Target, a bacterial VOC domain-containing protein: MSDTTTAATAITGVDATFYLVQDFRRAKAYWCDVMGLTPTLEGDQSVEFTLNDGATFGLYHMSDDSFHASGGVMFTVADVREAVTMYRDRGARIDEEVLDTPFCLMAFGEDTEGNTFILHQRK

Starting nanobody, numbered sequentially along its chain: QVQLVESGGGLVRTGGSLRLSCAASGSLTGSVIYKWYRQAPGLQREWIATIASKLGIFYASSVEGRFTGSRENEETVYLYLNNLEPEDTAVYYCEVYVFSPDRSYWGQGTQVTVSS

The two are predicted to dock like this:
């Protein structure tokens, strides 16, 4: 059993998804005021949001040298079409066109840092 | 100011293949999304593919498995059309959506004609 993953070494979960941000104040304002998230843990250059399903989403400024805009976060919303309208009315950077695929509805957005995301509704 | 030019259309037999190109000129800054549409005579424009850079590539069910999108760089994307059928006959359009300033740009289209 020495080669076998143990309880102490096993990956047992995902503690957070996150974006790196270049301008922390700007990014936090976007995700809080435009996207409507409420901080659950705050630092000088970091913020985490615990979403309704218990998942943690975070924004971190580590250093100017470490910044790289990324993508890949797919946020669940109950009604993508209504969400797109509502968030765009608040100033969100979201393409108004909702993609209707066989498996889902989705819309594409970005934050102030160039990080891209999906609003997603399973069919 | 951004201008898009589609190319690569033409006449092809059933079962054939084509590669469409969409090239943007001008300054594209920040994140963008490229989209492919087609419009057959007398029909509404149909979304067929979206190339969302960091987020992936998505297809309409009517073309999934036969068409493949790709991105060469920030200014150029392709659409590979395989196993073409006569119902794929249409003018194919490229759009680029720019998040800031929340604007789309369209090409003039390229004709694809699939013969029996």
């Amino acid at each position: 059993m020495s080669d076998t993953t143990t309880a102490a070494t096993a990956i047992t979960g995902v503690d957070a998804t996150f974006y790196l941000v270049q301008d922390f104040r700007r990014a936090k304002a976007y995700w809080c005021d435009v996207m409507g998230l409420t901080p659950t843990l705050e630092g000088d250059q970091s913020v985490e949001f615990t979403l309704n399903d218990g998942a943690t989403f975070g924004l971190y400024h580590m250093s100017d040298d470490s910044f790289h805009a990324s993508g890949g976060v797919m946020f669940t919303v109950a009604d993508v079409r209504e969400a797109v309208t509502m968030y765009r009315d608040r100033g969100a950077r979201i393409d108004e066109e909702v993609l209707d695929t066989p498996f889902c509805l989705m819309a594409f957005g970005e934050d102030t840092e160039g990080n891209t995301f999906i609003l997603h509704q399973r069919k | 100011q951004v201008q898009l030019v589609e190319s690569g259309g033409g006449l092809v037999r059933t079962g054939g293949s084509l590669r469409l190109s969409c090239a943007a000129s001008g300054s594209l800054t920040g994140s963008v999304i490229y989209k492919w549409y087609r419009q057959a005579p007398g029909l509404q424009r149909e979304w067929i593919a979206t190339i969302a850079s960091k987020l992936g590539i998505f297809y309409a069910s009517s073309v999934e498995g036969r068409f493949t999108g790709s991105r060469e760089n920030e200014e150029t994307v392709y659409l590979y059309l395989n196993n073409l059928e006569p119902e794929d006959t249409a003018v194919y359009y490229c759009e680029v959506y720019v998040f800031s300033p929340d604007r789309s740009y369209w090409g003039q289209g390229t004709q694809v004609t699939v013969s029996s």

All structures and effects described here come from computational prediction, not from measurement.

## Variant 1

The variant with S to H at position 31, Y to T at 97 and F to R at 99 was predicted to be a much weaker binder than the starting design. No reliable pose emerged. In CDR1, S31 had hydrogen-bonded to target E110 and the G114 backbone. In CDR3, Y97 had rested on target D95, and F99 on target R93, I94, F108, G109 and E110. Removing both rings may have stripped away too much packing surface.

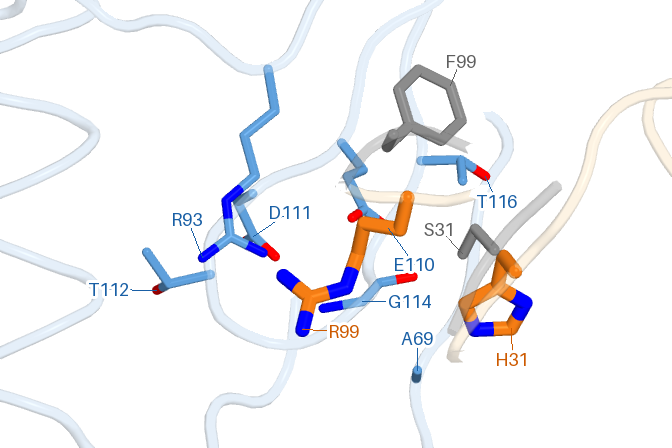
Edits at 99 and 31 overlaid on the earlier pose near target R93 and E110, with old side chains gray, new ones orange and target residues blue. In every panel, a dashed line is a polar contact in that particular model; the description keeps to bonds found in a majority of the models.

## Variant 2

I to K at position 33, L to M at 55 and Y to T at 97 pushed predicted binding sharply downward, leaving no dependable pose. I33 in CDR1 had touched target F108, as had L55 in CDR2, which also covered target G71, G72 and T116 through I118. Lysine may have brought a charge into this nonpolar patch, although the Y97 ring was also missing again.

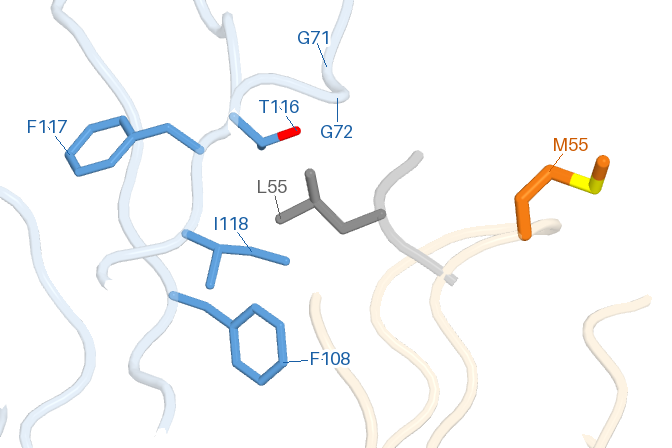
L to M at 55, overlaid on the earlier pose near target F108 and I118.

## Variant 3

Applied together, K to R at position 54, F to L at 58 and S to R at 100 were predicted to be detrimental to binding. In CDR2, R54 added hydrogen bonds to the backbone of target S70 and G114, but L58 lost the ring's contact with target L99. In CDR3, R100 lay against the like-charged target R93. Lost packing or repulsion could have outweighed the new bonds.

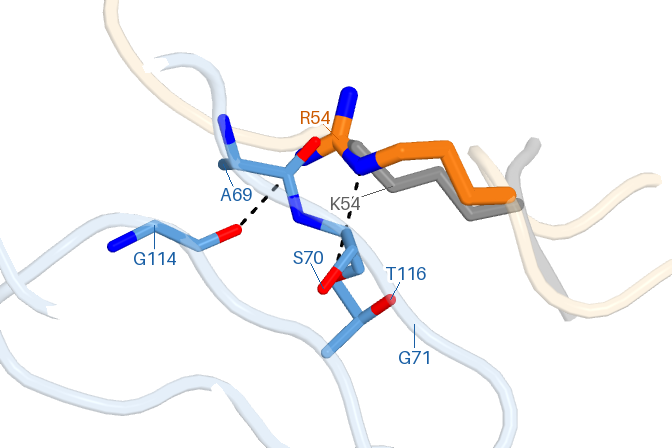
K to R at 54, with target S70 and G114.

## Variant 4

With K to D at position 35, A to Y at 52 and S to P at 100 in place, predicted binding fell, and the nanobody docked differently. K35 in CDR1 had formed salt bridges with target D95 and E97, whereas D35, acidic like them, found no steady partner. Neither did P100. In CDR2, Y52 kept target F108 and reached target L99, apparently without making up for the charge reversal.

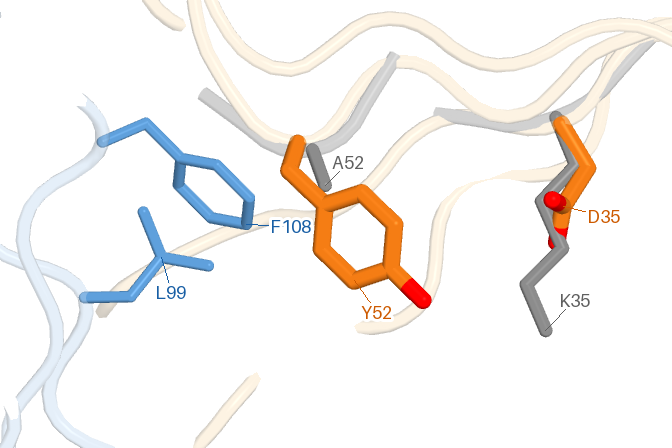
Edits at 52 and 35, the old binder overlaid on the new pose, with target L99 and F108.

## Variant 5

For binding, the combination of K to P at position 54, F to S at 58 and F to Y at 99 was computed to be highly detrimental. The complex could not be placed with confidence. Serine was probably too small and polar to replace F58 against target L99, M106 and F108, while tyrosine added a hydroxyl to the closely surrounded ring at binder position 99.

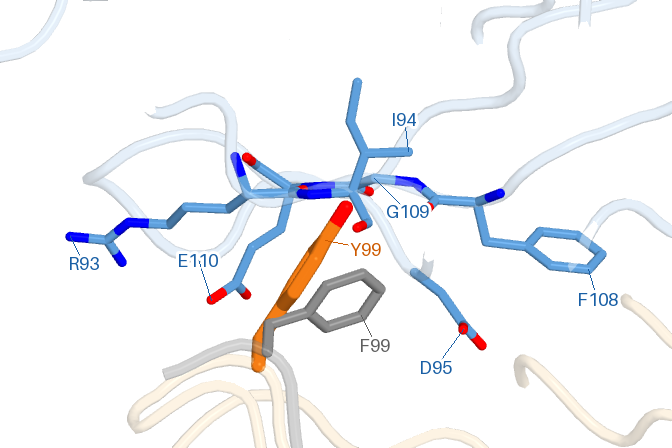
F to Y at 99, overlaid on the earlier pose near target I94 and F108.

## Variant 6

The modelled interaction between the target and the variant with S to R at position 31, I to V at 33 and K to L at 35 suffered badly, and no trustworthy pose remained. Leucine could not supply the charge that K35 had offered target D95 and E97. Arginine may also have been too long for the place serine had occupied beside target E110.

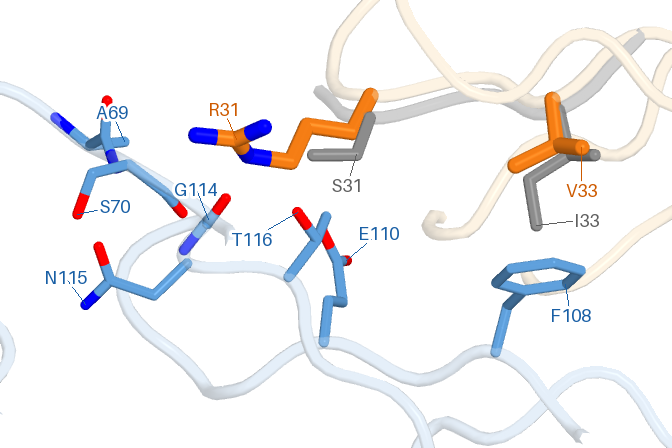
Edits at 31 and 33, overlaid on the earlier pose near target F108 and E110.

## Variant 7

The variant with S to G at position 31, K to R at 54 and L to P at 55 was a weaker predicted binder than the running best, still the starting design. G31 held target E110 through its backbone but let go of G114. R54 hydrogen-bonded to target S70, G114 and T116. P55, however, kept only target I118 from leucine's broad footprint, a plausible source of the loss.

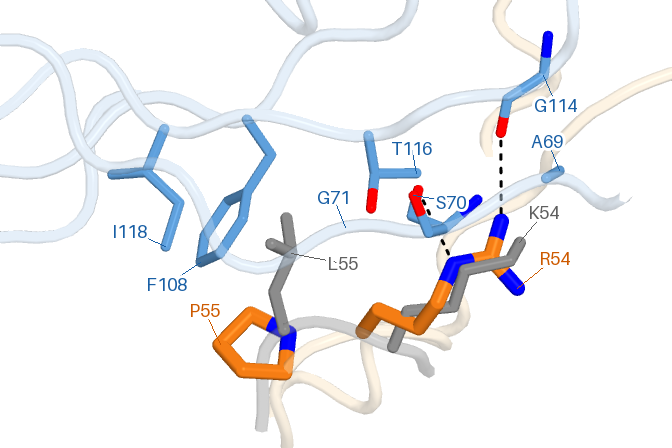
Edits at 54 and 55, with target S70, G114 and I118.

## Variant 8

G to R at position 30, K to R at 54 and F to S at 58 pushed computed binding downward. Position 30 in CDR1 had no steady contact before or after, and R54 again bonded to the target G114 backbone. S58 only grazed target T101 and M106. As in variant 3, extra hydrogen bonding seemed a poor exchange for the ring at 58.

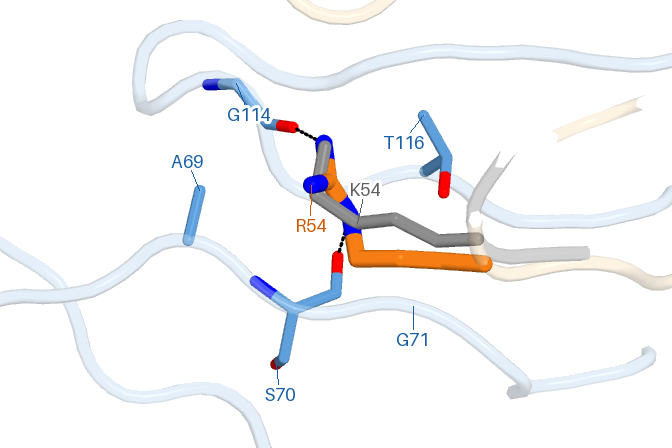
K to R at 54, with target S70, G71 and G114.

## Variant 9

Applied to this binder, K to Y at position 54, Y to V at 97 and D to G at 102 were predicted to be very damaging. No convincing pose was found. Glycine removed the CDR3 carboxylate that had paired with R88 on a target helix, and valine removed the ring lying on target D95. Either loss might have loosened the loop.

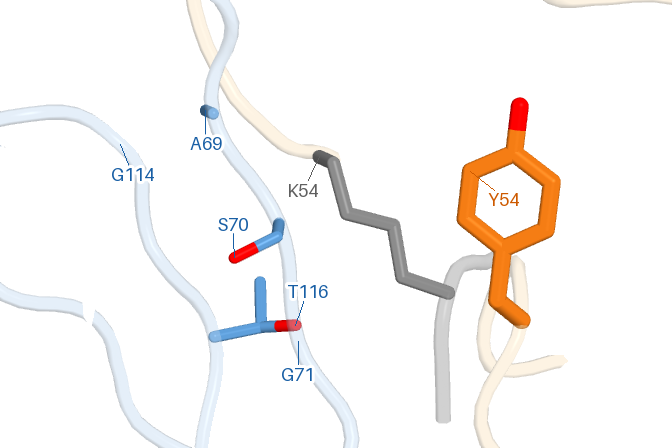
K to Y at 54, with target A69, S70 and G71.

## Variant 10

With L to I at position 55, F to Q at 99 and D to N at 102 in place, predicted binding fell steeply and the pose became uncertain. Isoleucine stayed nonpolar but moved the branch point of the side chain facing target F108 and I118. Glutamine offered that same F108 a polar amide in place of a ring, and asparagine lacked the charge to pair with target R88.

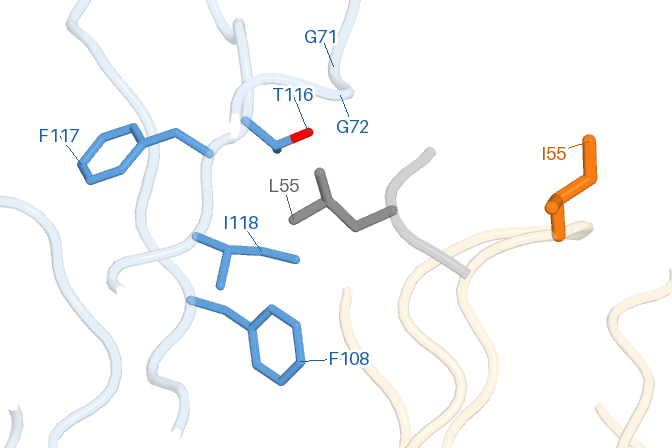
L to I at 55, overlaid on the earlier pose near target F108 and I118.

## Variant 11

For predicted binding, S to L at position 31, Y to N at 97 and D to W at 102 were strongly detrimental. Without a reliable pose, only the old contacts offered clues. Leucine had no hydroxyl for target E110, asparagine had less surface to lay on target D95, and tryptophan could not form a salt bridge with target R88.

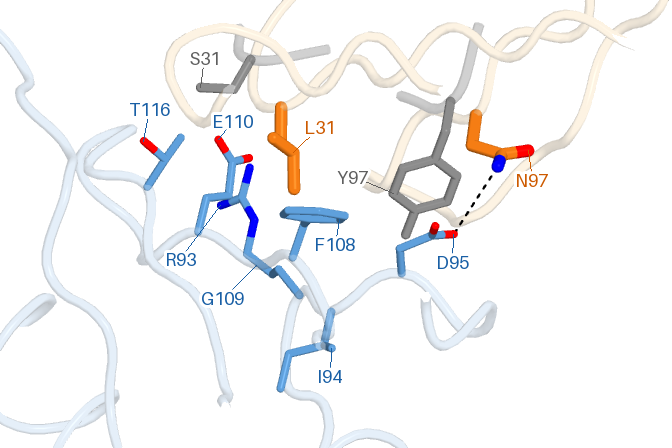
Edits at 31 and 97, with target D95 and E110.

## Variant 12

The modelled interaction between the target and the variant with A to P at position 52, K to G at 54 and F to Y at 58 benefited. This became the running best. P52 stayed on target F108, and Y58 preserved the aromatic packing on target L99, M106 and F108. G54 gave up lysine's contacts with target A69 and S70, and binder L55 lost target F117. The contacts did not explain the gain, though proline and glycine may have favored a better CDR2 shape.

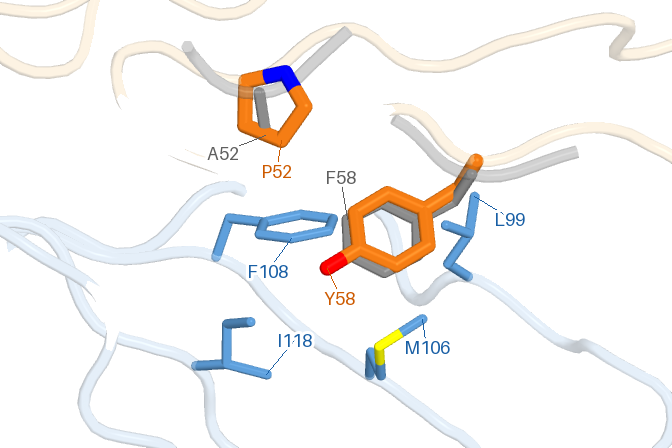
Edits at 58 and 52, with target L99, M106 and F108.

## Variant 13

The variant with S to P at position 31, I to V at 33 and L to F at 55 was a stronger predicted binder than the running best, and replaced it. P31 traded hydrogen bonds for packing on target E110, G114 and T116, while V33 stayed on target F108. Leucine at 55 had by now touched only target F108 and I118. F55 left F108 but spread across target G72, T116, F117 and I118, suggesting that a flat ring suited this surface.

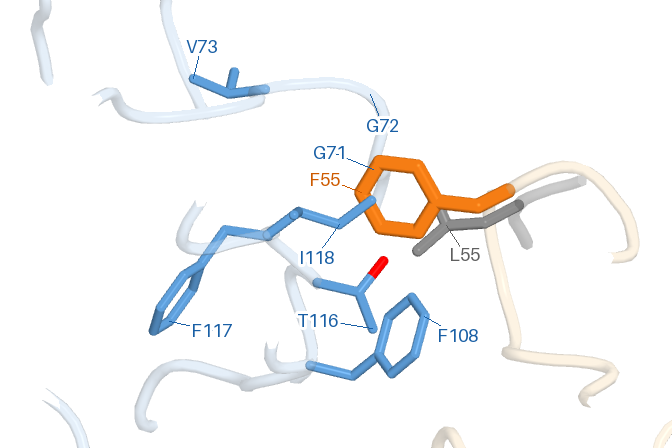
L to F at 55, with target G72, T116, F117 and I118.

## Variant 14

P to V at position 31, P to E at 52 and F to Y at 99 drove predicted binding far downward, with no credible pose. Glutamate put a charge where P52 had met the nonpolar target F108, which was probably costly. Valine also removed the rigid ring that had rested on target E110, G114 and T116, and the hydroxyl at binder position 99 was again a suspect.

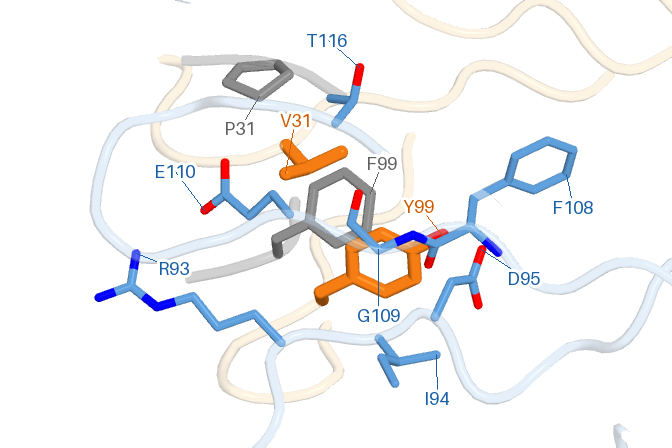
Edits at 99 and 31, overlaid on the earlier pose near target F108, E110 and T116.

## Variant 15

Applied together, G to D at position 54, Y to W at 97 and S to D at 100 were predicted to harm binding severely. The pose was unresolved. In the running best, Y97 packed on target I94 and D95 and hydrogen-bonded to the I94 backbone, a fit that tryptophan might not reproduce. Both aspartates replaced residues that had only brushed the target, with position 100 close to the acidic target E110.

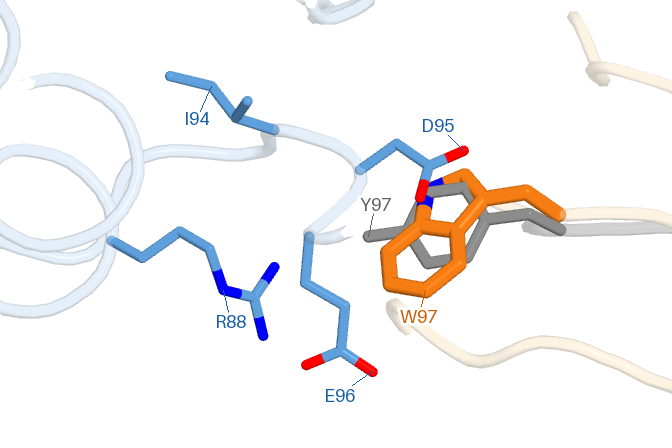
Y to W at 97, with target I94 and D95.

## Variant 16

With V to G at position 33, F to L at 99 and S to E at 100 in place, computed binding dropped sharply, and no firm pose was obtained. V33 and F99 had both pressed on target F108, so shrinking them together may have left it poorly covered. Glutamate at 100, like aspartate before it, might have been repelled by target E110.

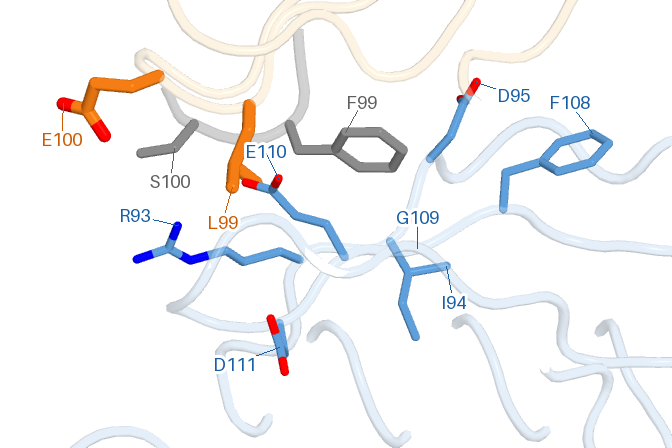
Edits at 99 and 100, overlaid on the earlier pose near target R93, F108 and E110.

## Variant 17

For binding, K to R at position 35, G to K at 54 and F to Y at 99 were predicted to be deeply detrimental, leaving the pose in doubt. Arginine kept the charge facing target D95 and E97 but changed its shape, and lysine removed glycine's backbone freedom in CDR2. Every variant with tyrosine at 99 had fared this poorly, although that edit was never tested alone.

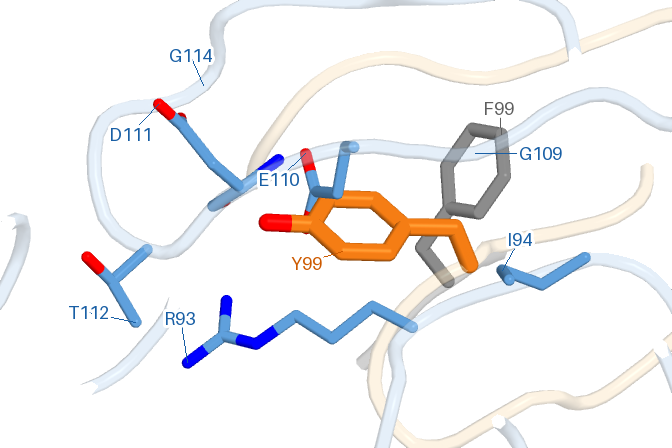
F to Y at 99, overlaid on the earlier pose near target R93, I94 and E110.

## Variant 18

The predicted interaction between the target and the variant with Y to L at position 97, S to L at 100 and D to E at 102 suffered greatly. No pose could be trusted. Leucine at 97 could not make tyrosine's side-chain hydrogen bond to target I94. Glutamate kept the charge for target R88, though its extra length may have altered the pairing.

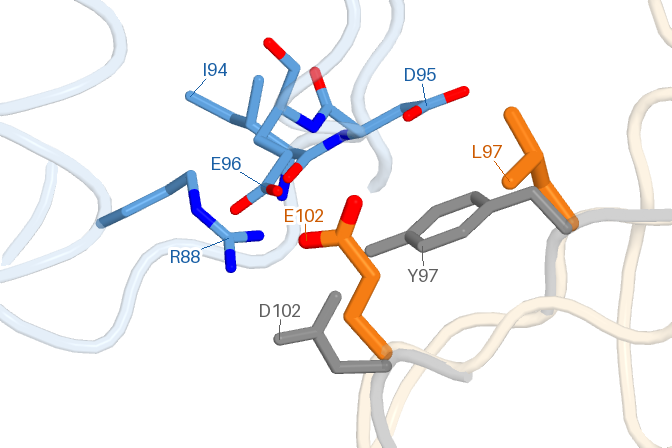
Edits at 97 and 102, overlaid on the earlier pose near target R88, I94 and D95.

## Variant 19

The variant with P to I at position 52, G to P at 56 and S to R at 100 was a stronger predicted binder than the running best, and its edits were kept. I52 touched target T116 as well as F108, while position 56 remained without steady contact. Binder G54 gained a backbone-to-backbone hydrogen bond with target G72, and Y58 reached target I118, although V33 left target F108. CDR2 may thus have settled more closely. R100 packed on target R93 despite their like charges, so that pairing, also seen in variant 3, did not rule out a gain.

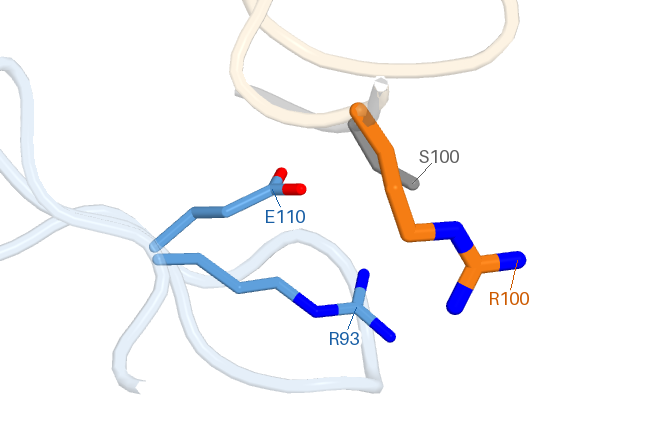
S to R at 100, with target R93 and E110.

## What the target asks of a binder

The best design overall combined the edits of variants 12, 13 and 19. It had a confidently modelled interface and was predicted to bind far better than the start.

Its sequence: QVQLVESGGGLVRTGGSLRLSCAASGSLTGPVVYKWYRQAPGLQREWIATIISGFPIYYASSVEGRFTGSRENEETVYLYLNNLEPEDTAVYYCEVYVFRPDRSYWGQGTQVTVSS

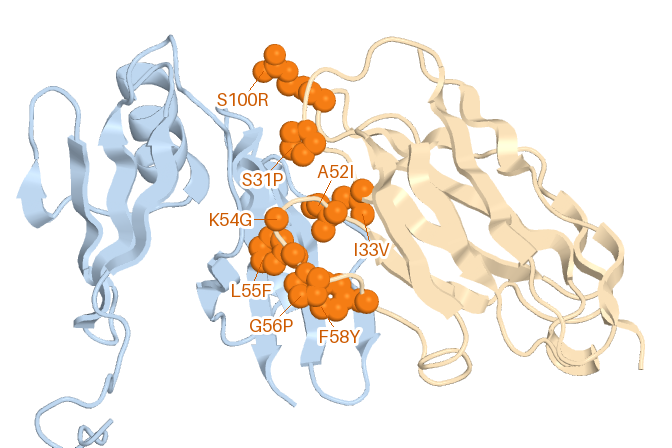
The final complex, with the target pale blue, the binder pale orange and side chains that differ from the start as orange spheres.

Because edits always came in groups, the preferences at individual positions are inferences. The predictions favored nonpolar cover for the target's strands around F108 and I118. In CDR2, that meant isoleucine at 52 and aromatic rings at 55 and 58, with F55 finally extending to target V73 and M74. The backbone of binder S53 and G54 bonded to target T116 and G72. Binder P31 packed beside target E110, and framework W47 on target L99.

The predictions also favored keeping phenylalanine at binder position 99 against target F108 and its neighbors, and tyrosine at 97 against target I94 and D95. Complementary polar groups completed the interface: binder K35 with target D95 and E97, framework Y37 with target E97, and binder D102 with target R88. Every variant that altered binder position 35, 97, 99 or 102 lost predicted binding, even when the substitution was conservative.

The predictions argued against those changes, against charges at 33 or 52 beside target F108, against acids at 100, and against smaller side chains at 55 or 58. Added hydrogen bonds from arginine at 54 never rescued a variant that had given up that packing.